How can a small protein grip a surface that mixes charged side chains with exposed aromatic rings and a methionine? Covering nonpolar groups is generally favorable, but a charge taken out of water needs a new partner. A site on a GIY-YIG domain-containing protein poses this problem for a 90-residue minibinder.

Target sequence: MNYTYILRCRDGSLYTGWTNNLEKRLACHNEGKGAKYTRARRPVELAYYETFQTKEEAMRREWEIKRMTRAGKILLIEKQWKSGKK

Starting binder: EDIEELLEVAADATGEDEDDVDDEYYDPEKYPEVSALLIKISTLSKGSSEYKKLMSQFGNYYINFLRAKIKEGIASGKASAKAKAKAAQQ

The two are predicted to dock like this:
């Protein structure tokens, strides 16, 4: 299973990525091995995710989300939280 | 096929974090052809034959990008023995 995700960083900023192992990737970010952006802003938490059958779909969605405004990303997070999805 | 391993190896070869390698791939200044492809894909109906064709091309570009990053890391002298062994398999 492939994932597109948004992390909420310690300073409230949002980081978007993709992975095929969400738990491992979150651990990598909190260990300082995920990205420079999140390393400087640890701890991070999972705020949003979507699932896809292929990596290409997850990567395309990642690109699409990265182009969104902060307000657009917050809307995704809030809609998913209200639906009870973690 | 083993894209997760390729990304891990590419990051190791260049001394970068995995998501930083991925972020480079989306940089329109460095890879305008990738941005152009993704923009075109965004105009297509999901499930159309052209969408599927261009999504496959997008995946192939990513594989080639990762292999180029591994090669770059080896040439710069940063690559580990694992990255060098993986590159030699190709």
């Amino acid at each position: 299973m492939n994932y597109t995700y948004i992390l909420r960083c310690r300073d409230g900023s949002l980081y978007t990525g993709w992975t095929n192992n969400l738990e491992k990737r979150l651990a990598c970010h909190n260990e300082g091995k995920g990205a420079k952006y999140t390393r400087a802003r640890r701890p991070v938490e999972l705020a949003y995710y979507e699932t896809f059958q292929t990596k290409e779909e997850a990567m395309r969605r990642e690109w699409e989300i990265k182009r969104m405004t902060r307000a657009g990303k917050i809307l995704l997070i809030e809609k998913q939280w209200k639906s009870g999805k973690k | 096929e083993d894209i997760e391993e390729l990304l891990e190896v590419a990051a190791d070869a260049t001394g970068e974090d995995e998501d930083d390698v991925d972020d480079e791939y989306y940089d329109p200044e460095k890879y305008p052809e990738v941005s152009a492809l993704l923009i075109k894909i965004s105009t297509l109906s999901k499930g159309s034959s052209e969408y599927k064709k261009l999504m496959s091309q997008f995946g192939n570009y990513y594989i080639n990008f990762l292999r180029a990053k591994i090669k770059e890391g080896i040439a710069s002298g940063k690559a580990s023995a694992k990255a060098k062994a993986k590159a030699a398999q190709q």

Every structure and binding effect described here is computed, not measured. Each variant makes one or more swaps in the template, meaning the best design so far, and is compared with it. Residues belong to the binder unless identified as the target's.

## Variant 1: position 18

Does Glu18→Tyr make this a better or a worse binder?

Prediction: Neither; it stays comparable. Glu18, in helix 2, forms a salt bridge with target Arg25, and tyrosine rests against that arginine instead. Aromatic rings pair well with arginine, so one interaction may substitute for the other. The template keeps Glu18.

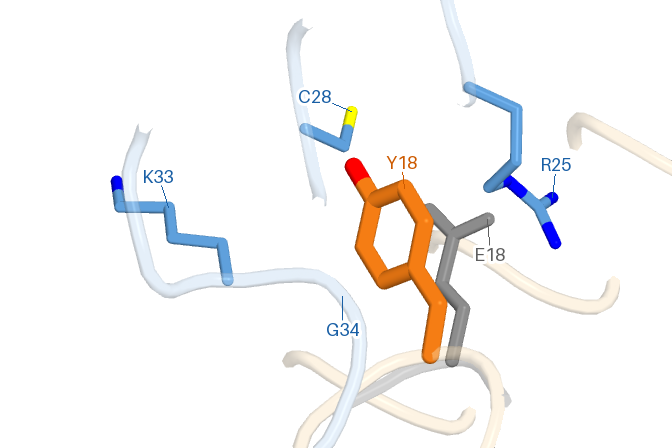
Glu18→Tyr, with the old side chain in gray, the new one in orange, and target Arg25, Cys28, Lys33 and Gly34 in blue. These views use one predicted model apiece and draw its polar contacts as dashes; the text counts only contacts that most of the models share.

## Variant 2: position 22

Does Asp22→Lys sacrifice binding strength?

Prediction: No, strength is preserved. This helix 2 position trades a hydrogen bond to target Trp18 for a salt bridge with target Glu62. Nearby, Asp20 gains a salt bridge with target Lys36, while Asp19 loses its hydrogen bond to target Tyr5. Gains and losses may cancel, and the template is unchanged.

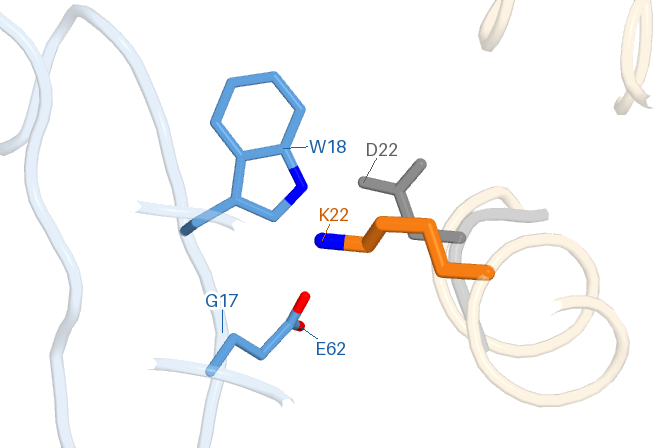
Asp22→Lys with target Gly17, Trp18 and Glu62.

## Variant 3: positions 26, 39 and 58

Is Tyr26→Met/Ile39→Glu/Phe58→Leu likely to strengthen binding?

Prediction: Yes, likely. In helix 3, Glu39 keeps isoleucine's contact with target Trp63 and adds a salt bridge to target Arg67. In helix 2, Met26 lies against target Met59, giving up tyrosine's hydrogen bonds and its packing with target Glu62 and Trp63. Leu58, in helix 4, still touches target Met59 but leaves target Glu56.

Ile41 and Ser42 also come into contact, suggesting that helix 3 settles closer, though no single swap can take the credit. All three enter the template.

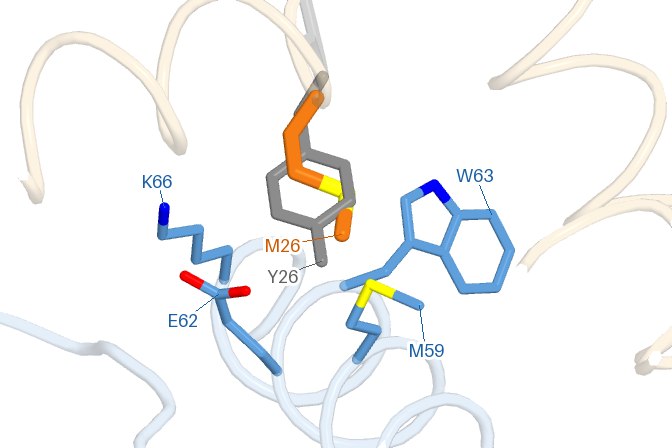
Tyr26→Met with target Met59, Glu62, Trp63 and Lys66.

## Variant 4: positions 4, 20 and 38

What is the expected binding outcome of Glu4→Asn/Asp20→Val/Leu38→Trp?

Prediction: Probably greatly diminished binding. In the template, Glu4 in helix 1 pairs with target Arg25, Asp20 in helix 2 hydrogen-bonds to the backbone of target Lys36, and Leu38 in helix 3 meets target Arg60 and Trp63. The variant cannot be placed reliably on the target, so the cause stays unresolved. All three swaps are dropped.

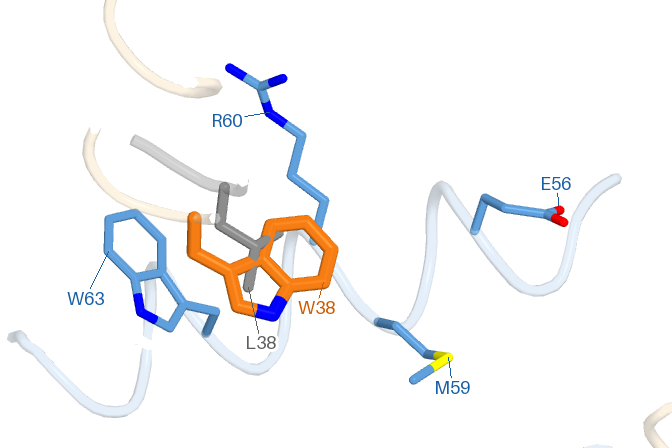
Leu38→Trp with target Glu56, Met59, Arg60 and Trp63.

## Variant 5: position 23

Would the binder bind better or worse after Asp23→Phe?

Prediction: Worse, apparently. Asp23, in helix 2, hydrogen-bonds to target Tyr15 and forms a salt bridge with target Lys66, whereas phenylalanine only leans on the lysine. Those polar bonds seem to outweigh any repulsion from nearby target Glu62. Asp23 stays.

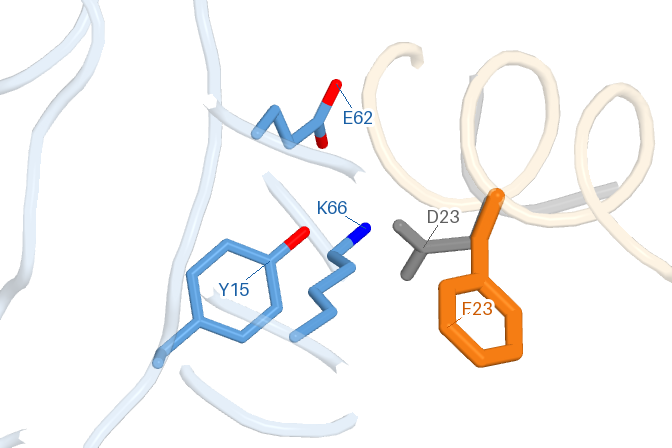
Asp23→Phe with target Tyr15, Glu62 and Lys66.

## Variant 6: positions 18, 51 and 58

Does Glu18→Gln/Tyr51→Trp/Leu58→Tyr give a better or a worse binder?

Prediction: A worse binder. Gln18 reduces the salt bridge with target Arg25 to a hydrogen bond. In helix 4, position 51 goes from grazing target Arg60 to lying against target Glu57, and Tyr58 keeps leucine's contact with target Met59. Ser42 loses target Trp63. Lost charge or added bulk could be responsible, and no swap is kept.

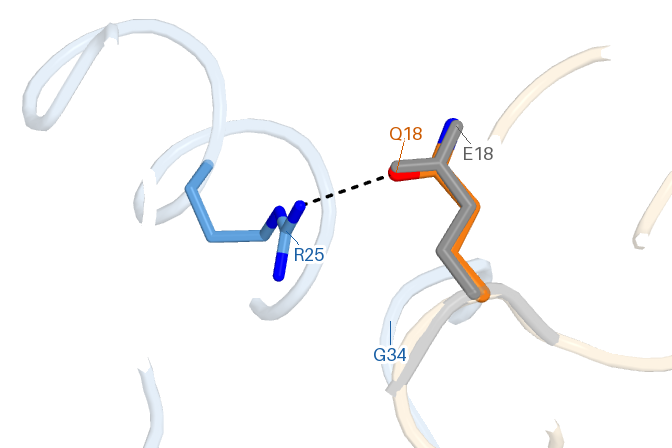
Glu18→Gln with target Arg25 and Gly34.

## Variant 7: position 42

Does Ser42→Leu cost binding strength?

Prediction: No, strength is preserved. On helix 3, serine touches only target Trp63, while leucine also reaches target Arg60, Glu64 and Arg67. Leu38, however, loses target Arg60. The wider contact brings no clear benefit, perhaps because leucine's new neighbors are charged. The template keeps Ser42.

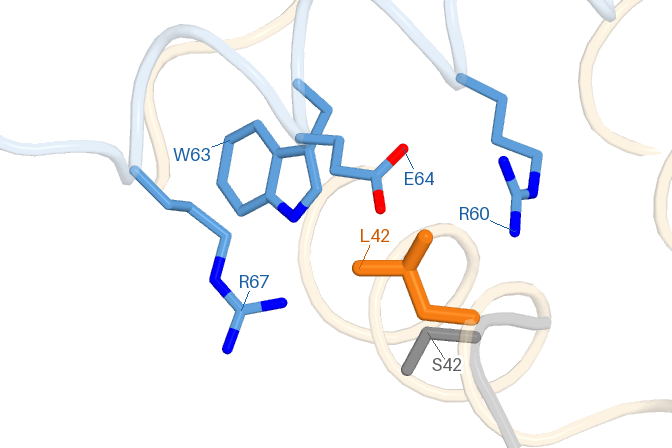
Ser42→Leu with target Arg60, Trp63, Glu64 and Arg67.

## Variant 8: positions 3, 22 and 68

Is Ile3→Phe/Asp22→Tyr/Ala68→Arg likely to strengthen binding?

Prediction: No, it probably weakens it. In helix 1, Phe3 retains target Lys55 and adds target Trp18 and Met59. Tyr22 packs against target Trp18 and hydrogen-bonds to target Glu62, where aspartate makes only glancing contacts. Position 68, in helix 4, has no lasting contact either way. Asp17 loses target Lys33 and Gly34, so the new rings may unsettle neighboring interactions. The template stands.

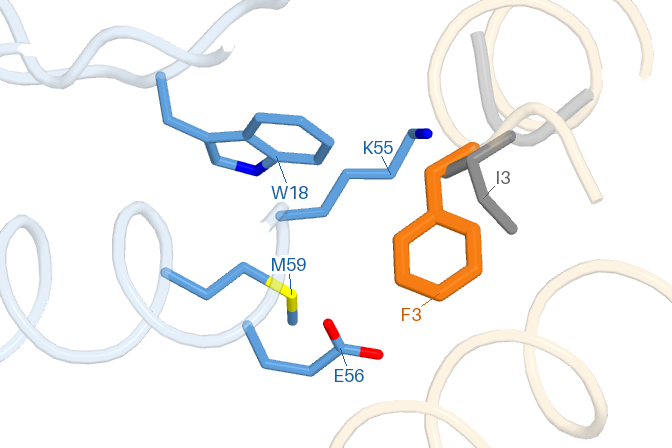
Ile3→Phe with target Trp18, Lys55, Glu56 and Met59.

## Variant 9: positions 4, 19 and 23

What outcome is expected from Glu4→Gln/Asp19→Pro/Asp23→Ile?

Prediction: Probably diminished binding. Asp19, in helix 2, hydrogen-bonds to target Tyr5, Tyr15 and His29, pairs with target Arg25, and bonds backbone to backbone with target Gly34. Proline, lacking both charge and a backbone NH, keeps none of this. Ile23 only brushes target Lys66, and Gln4 trades a salt bridge with target Arg25 for contact with target Lys24. The binder shifts, plausibly because several polar anchors vanish together. The variant is discarded.

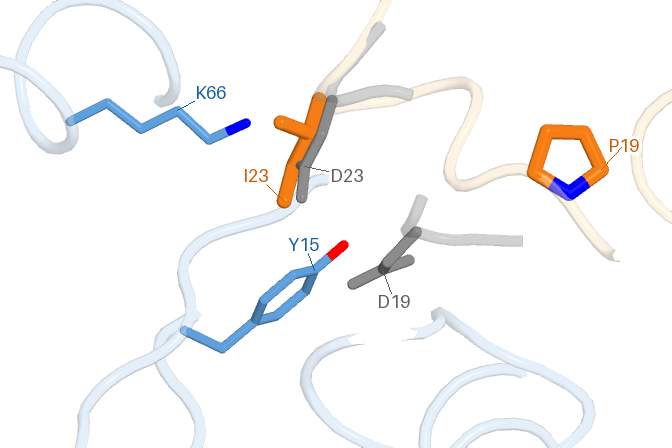
Asp19→Pro/Asp23→Ile with target Tyr15 and Lys66, the old binder overlaid on the new pose.

## Variant 10: positions 3, 35 and 46

Would binding be better or worse after Ile3→Phe/Ser35→Asp/Lys46→Arg?

Prediction: Neither, it should be similar. Phe3 adds contact with target Trp18 and Glu56. In helix 3, where serine hardly reaches target Trp63, Asp35 hydrogen-bonds to it and pairs with target Arg67. Loop residue 46 remains a positive charge near target Arg60, which Ile41 no longer touches. The contacts do not clearly explain the lack of gain. No swap is retained.

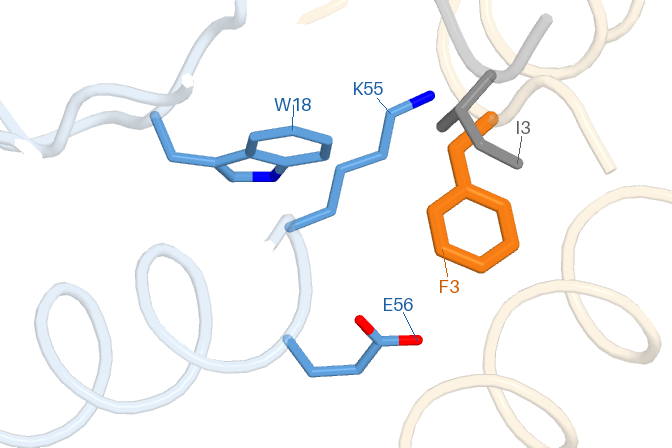
Ile3→Phe with target Trp18, Lys55 and Glu56.

## Variant 11: position 22

Does Asp22→Lys turn the current template into a better or a worse binder?

Prediction: A better binder. Aspartate only skims target Trp18 and Arg25. Lysine lies along that tryptophan and hydrogen-bonds to its backbone, despite the arginine's like charge. In variant 2 the same lysine pairs with target Glu62 instead, so its value seems to depend on the surrounding design. Lys22 joins the template.

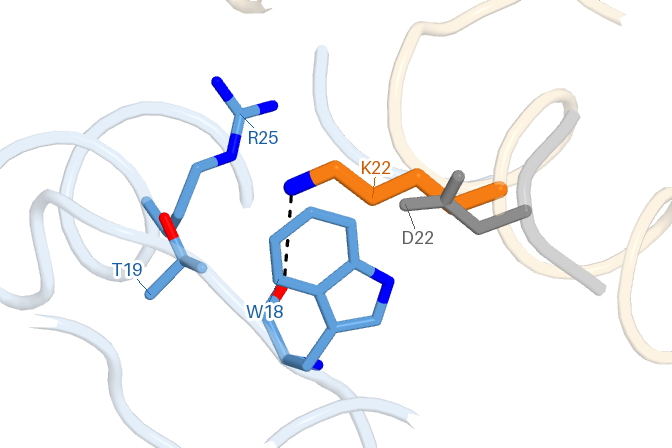
Asp22→Lys with target Trp18, Thr19 and Arg25.

## Variant 12: position 20

Does Asp20→Trp sacrifice binding strength?

Prediction: Yes, a great deal. Asp20 sits against target Ala35 and hydrogen-bonds to the backbone of target Lys36. With tryptophan, no dependable bound arrangement emerges. A small hydrogen-bond acceptor probably fits this target loop where a bulky ring cannot. Asp20 stays.

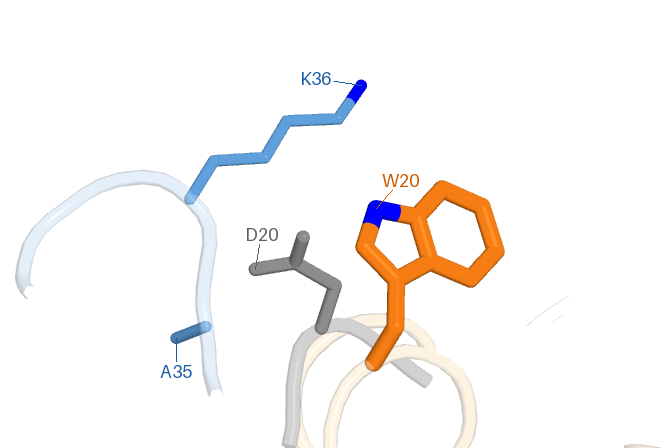
Asp20→Trp with target Ala35 and Lys36.

## Variant 13: positions 17, 23 and 39

Is Asp17→Glu/Asp23→Trp/Glu39→Tyr likely to tighten binding?

Prediction: No, it probably weakens it. Glu17, in a loop, preserves the salt bridge with target Arg39. Trp23 rests on target Lys66 but forfeits aspartate's bonds to that lysine and target Tyr15. Tyr39 loses the salt bridge with target Arg67 and scarcely meets target Trp63. The missing charge pairs are a plausible cause. The template is unchanged.

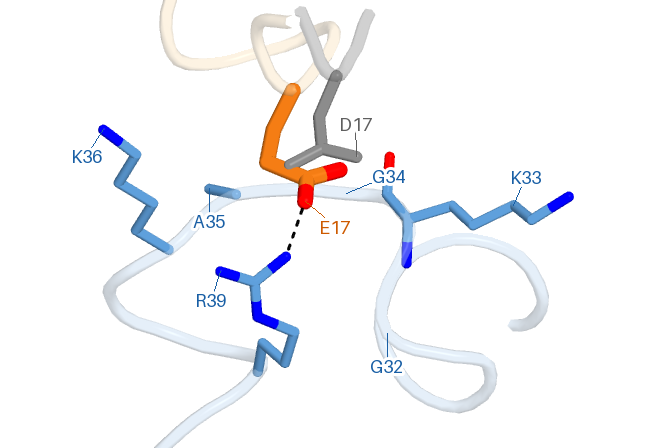
Asp17→Glu with target Lys33, Gly34, Ala35 and Arg39.

## Variant 14: position 62

What is the expected effect of Tyr62→Asn?

Prediction: Probably diminished binding. From helix 4, Tyr62 spans target Trp18 and Met59, while the smaller, more polar asparagine reaches only the methionine. Ile3 and Tyr25 pick up contacts on this patch, but apparently cannot replace the ring. Tyr62 stays.

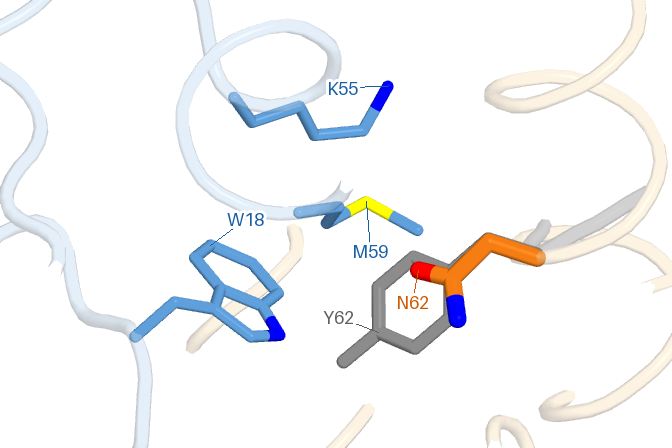
Tyr62→Asn with target Trp18, Lys55 and Met59.

## Variant 15: position 23

Would the binder bind better or worse after Asp23→Trp alone?

Prediction: Worse, apparently. Simple packing against target Lys66 again replaces the salt bridge to it and the hydrogen bond to target Tyr15. This swap may therefore account for at least part of the loss in variant 13. The template keeps Asp23.

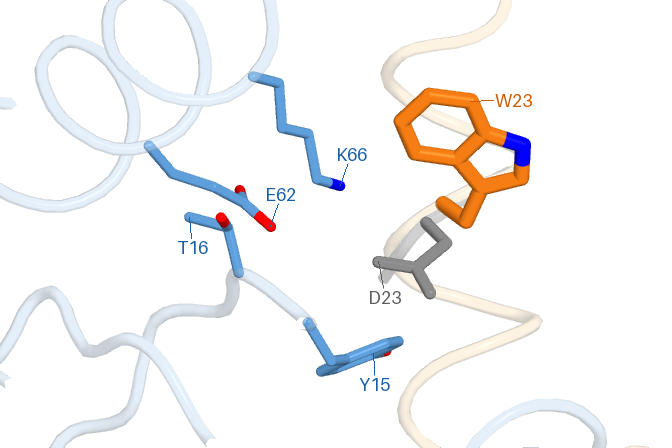
Asp23→Trp with target Tyr15, Thr16, Glu62 and Lys66.

## Variant 16: position 22

Does Lys22→Ile make a better or a worse binder?

Prediction: A far worse binder. Isoleucine loses lysine's hydrogen bond to the backbone of target Trp18 and only grazes that residue and target Glu62. A short, branched side chain with no amino group seems unable to supply either the reach or the bond. Lys22 stays.

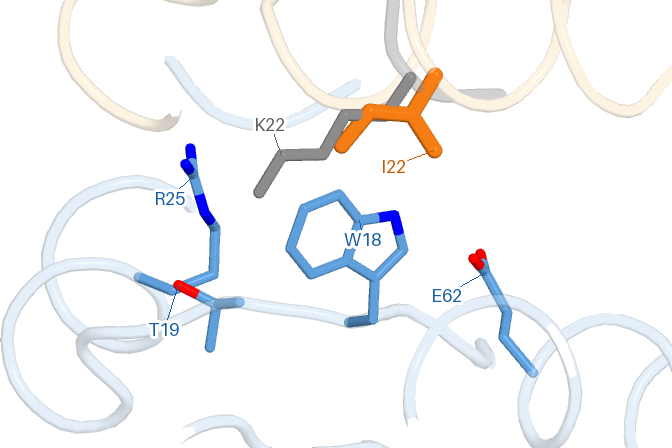
Lys22→Ile with target Trp18, Thr19, Arg25 and Glu62.

## Variant 17: position 25

Does Tyr25→Phe give up binding strength?

Prediction: No, strength improves. Tyr25, in helix 2, makes only marginal contact with target Met59, whereas phenylalanine settles against it. Removing the hydroxyl may let the ring sit more comfortably on this nonpolar side chain. Phe25 joins the template.

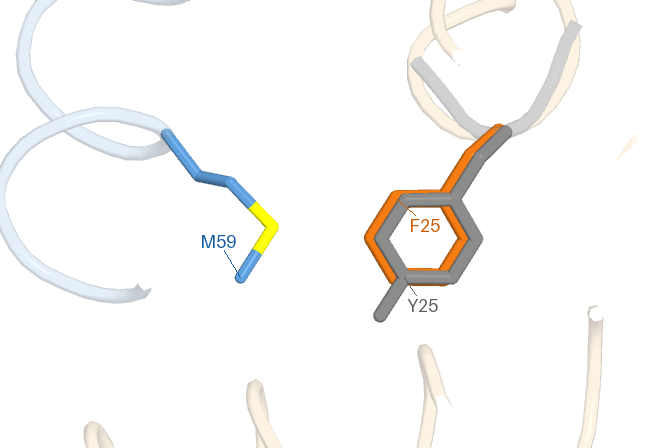
Tyr25→Phe with target Met59.

## What does this target want from a binder?

The best design is variant 17, which carries Asp22→Lys/Tyr25→Phe/Tyr26→Met/Ile39→Glu/Phe58→Leu. It is predicted to bind far better than the start, with a confidently modelled interface.

Final binder: EDIEELLEVAADATGEDEDDVKDEFMDPEKYPEVSALLEKISTLSKGSSEYKKLMSQLGNYYINFLRAKIKEGIASGKASAKAKAKAAQQ

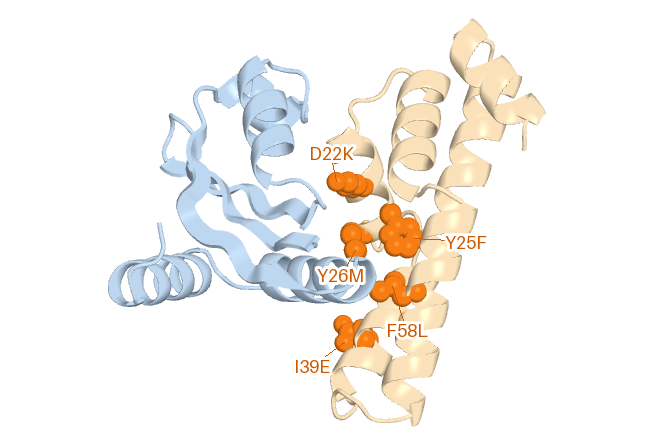
The final complex, with the target in pale blue, the binder in pale orange, and side chains that differ from the start as orange spheres.

The predictions favor a cluster of small acidic side chains on helix 2. Asp20 bonds to the backbone of target Lys36, and Asp23 links target Tyr15 and Lys66. Asp19 engages target Tyr5, Arg25, His29 and Gly34, although its contribution is never tested alone. Beside them, the final design benefits from a long hydrogen-bond donor, Lys22, reaching the backbone of target Trp18.

Around target Met59, the predictions favor nonpolar cover, with phenylalanine at 25 and a tyrosine ring at 62 that also meets target Trp18. Met26, Leu58 and Glu39, which pairs with target Arg67, are supported only as a group.

They argue against large hydrophobic residues at 20 or 23, isoleucine at 22 and asparagine at 62. Extra contact from positions 3, 35 or 42 brings no predicted gain in the variants tried. The favored approach is to preserve the polar anchors and refine the nonpolar packing beside them.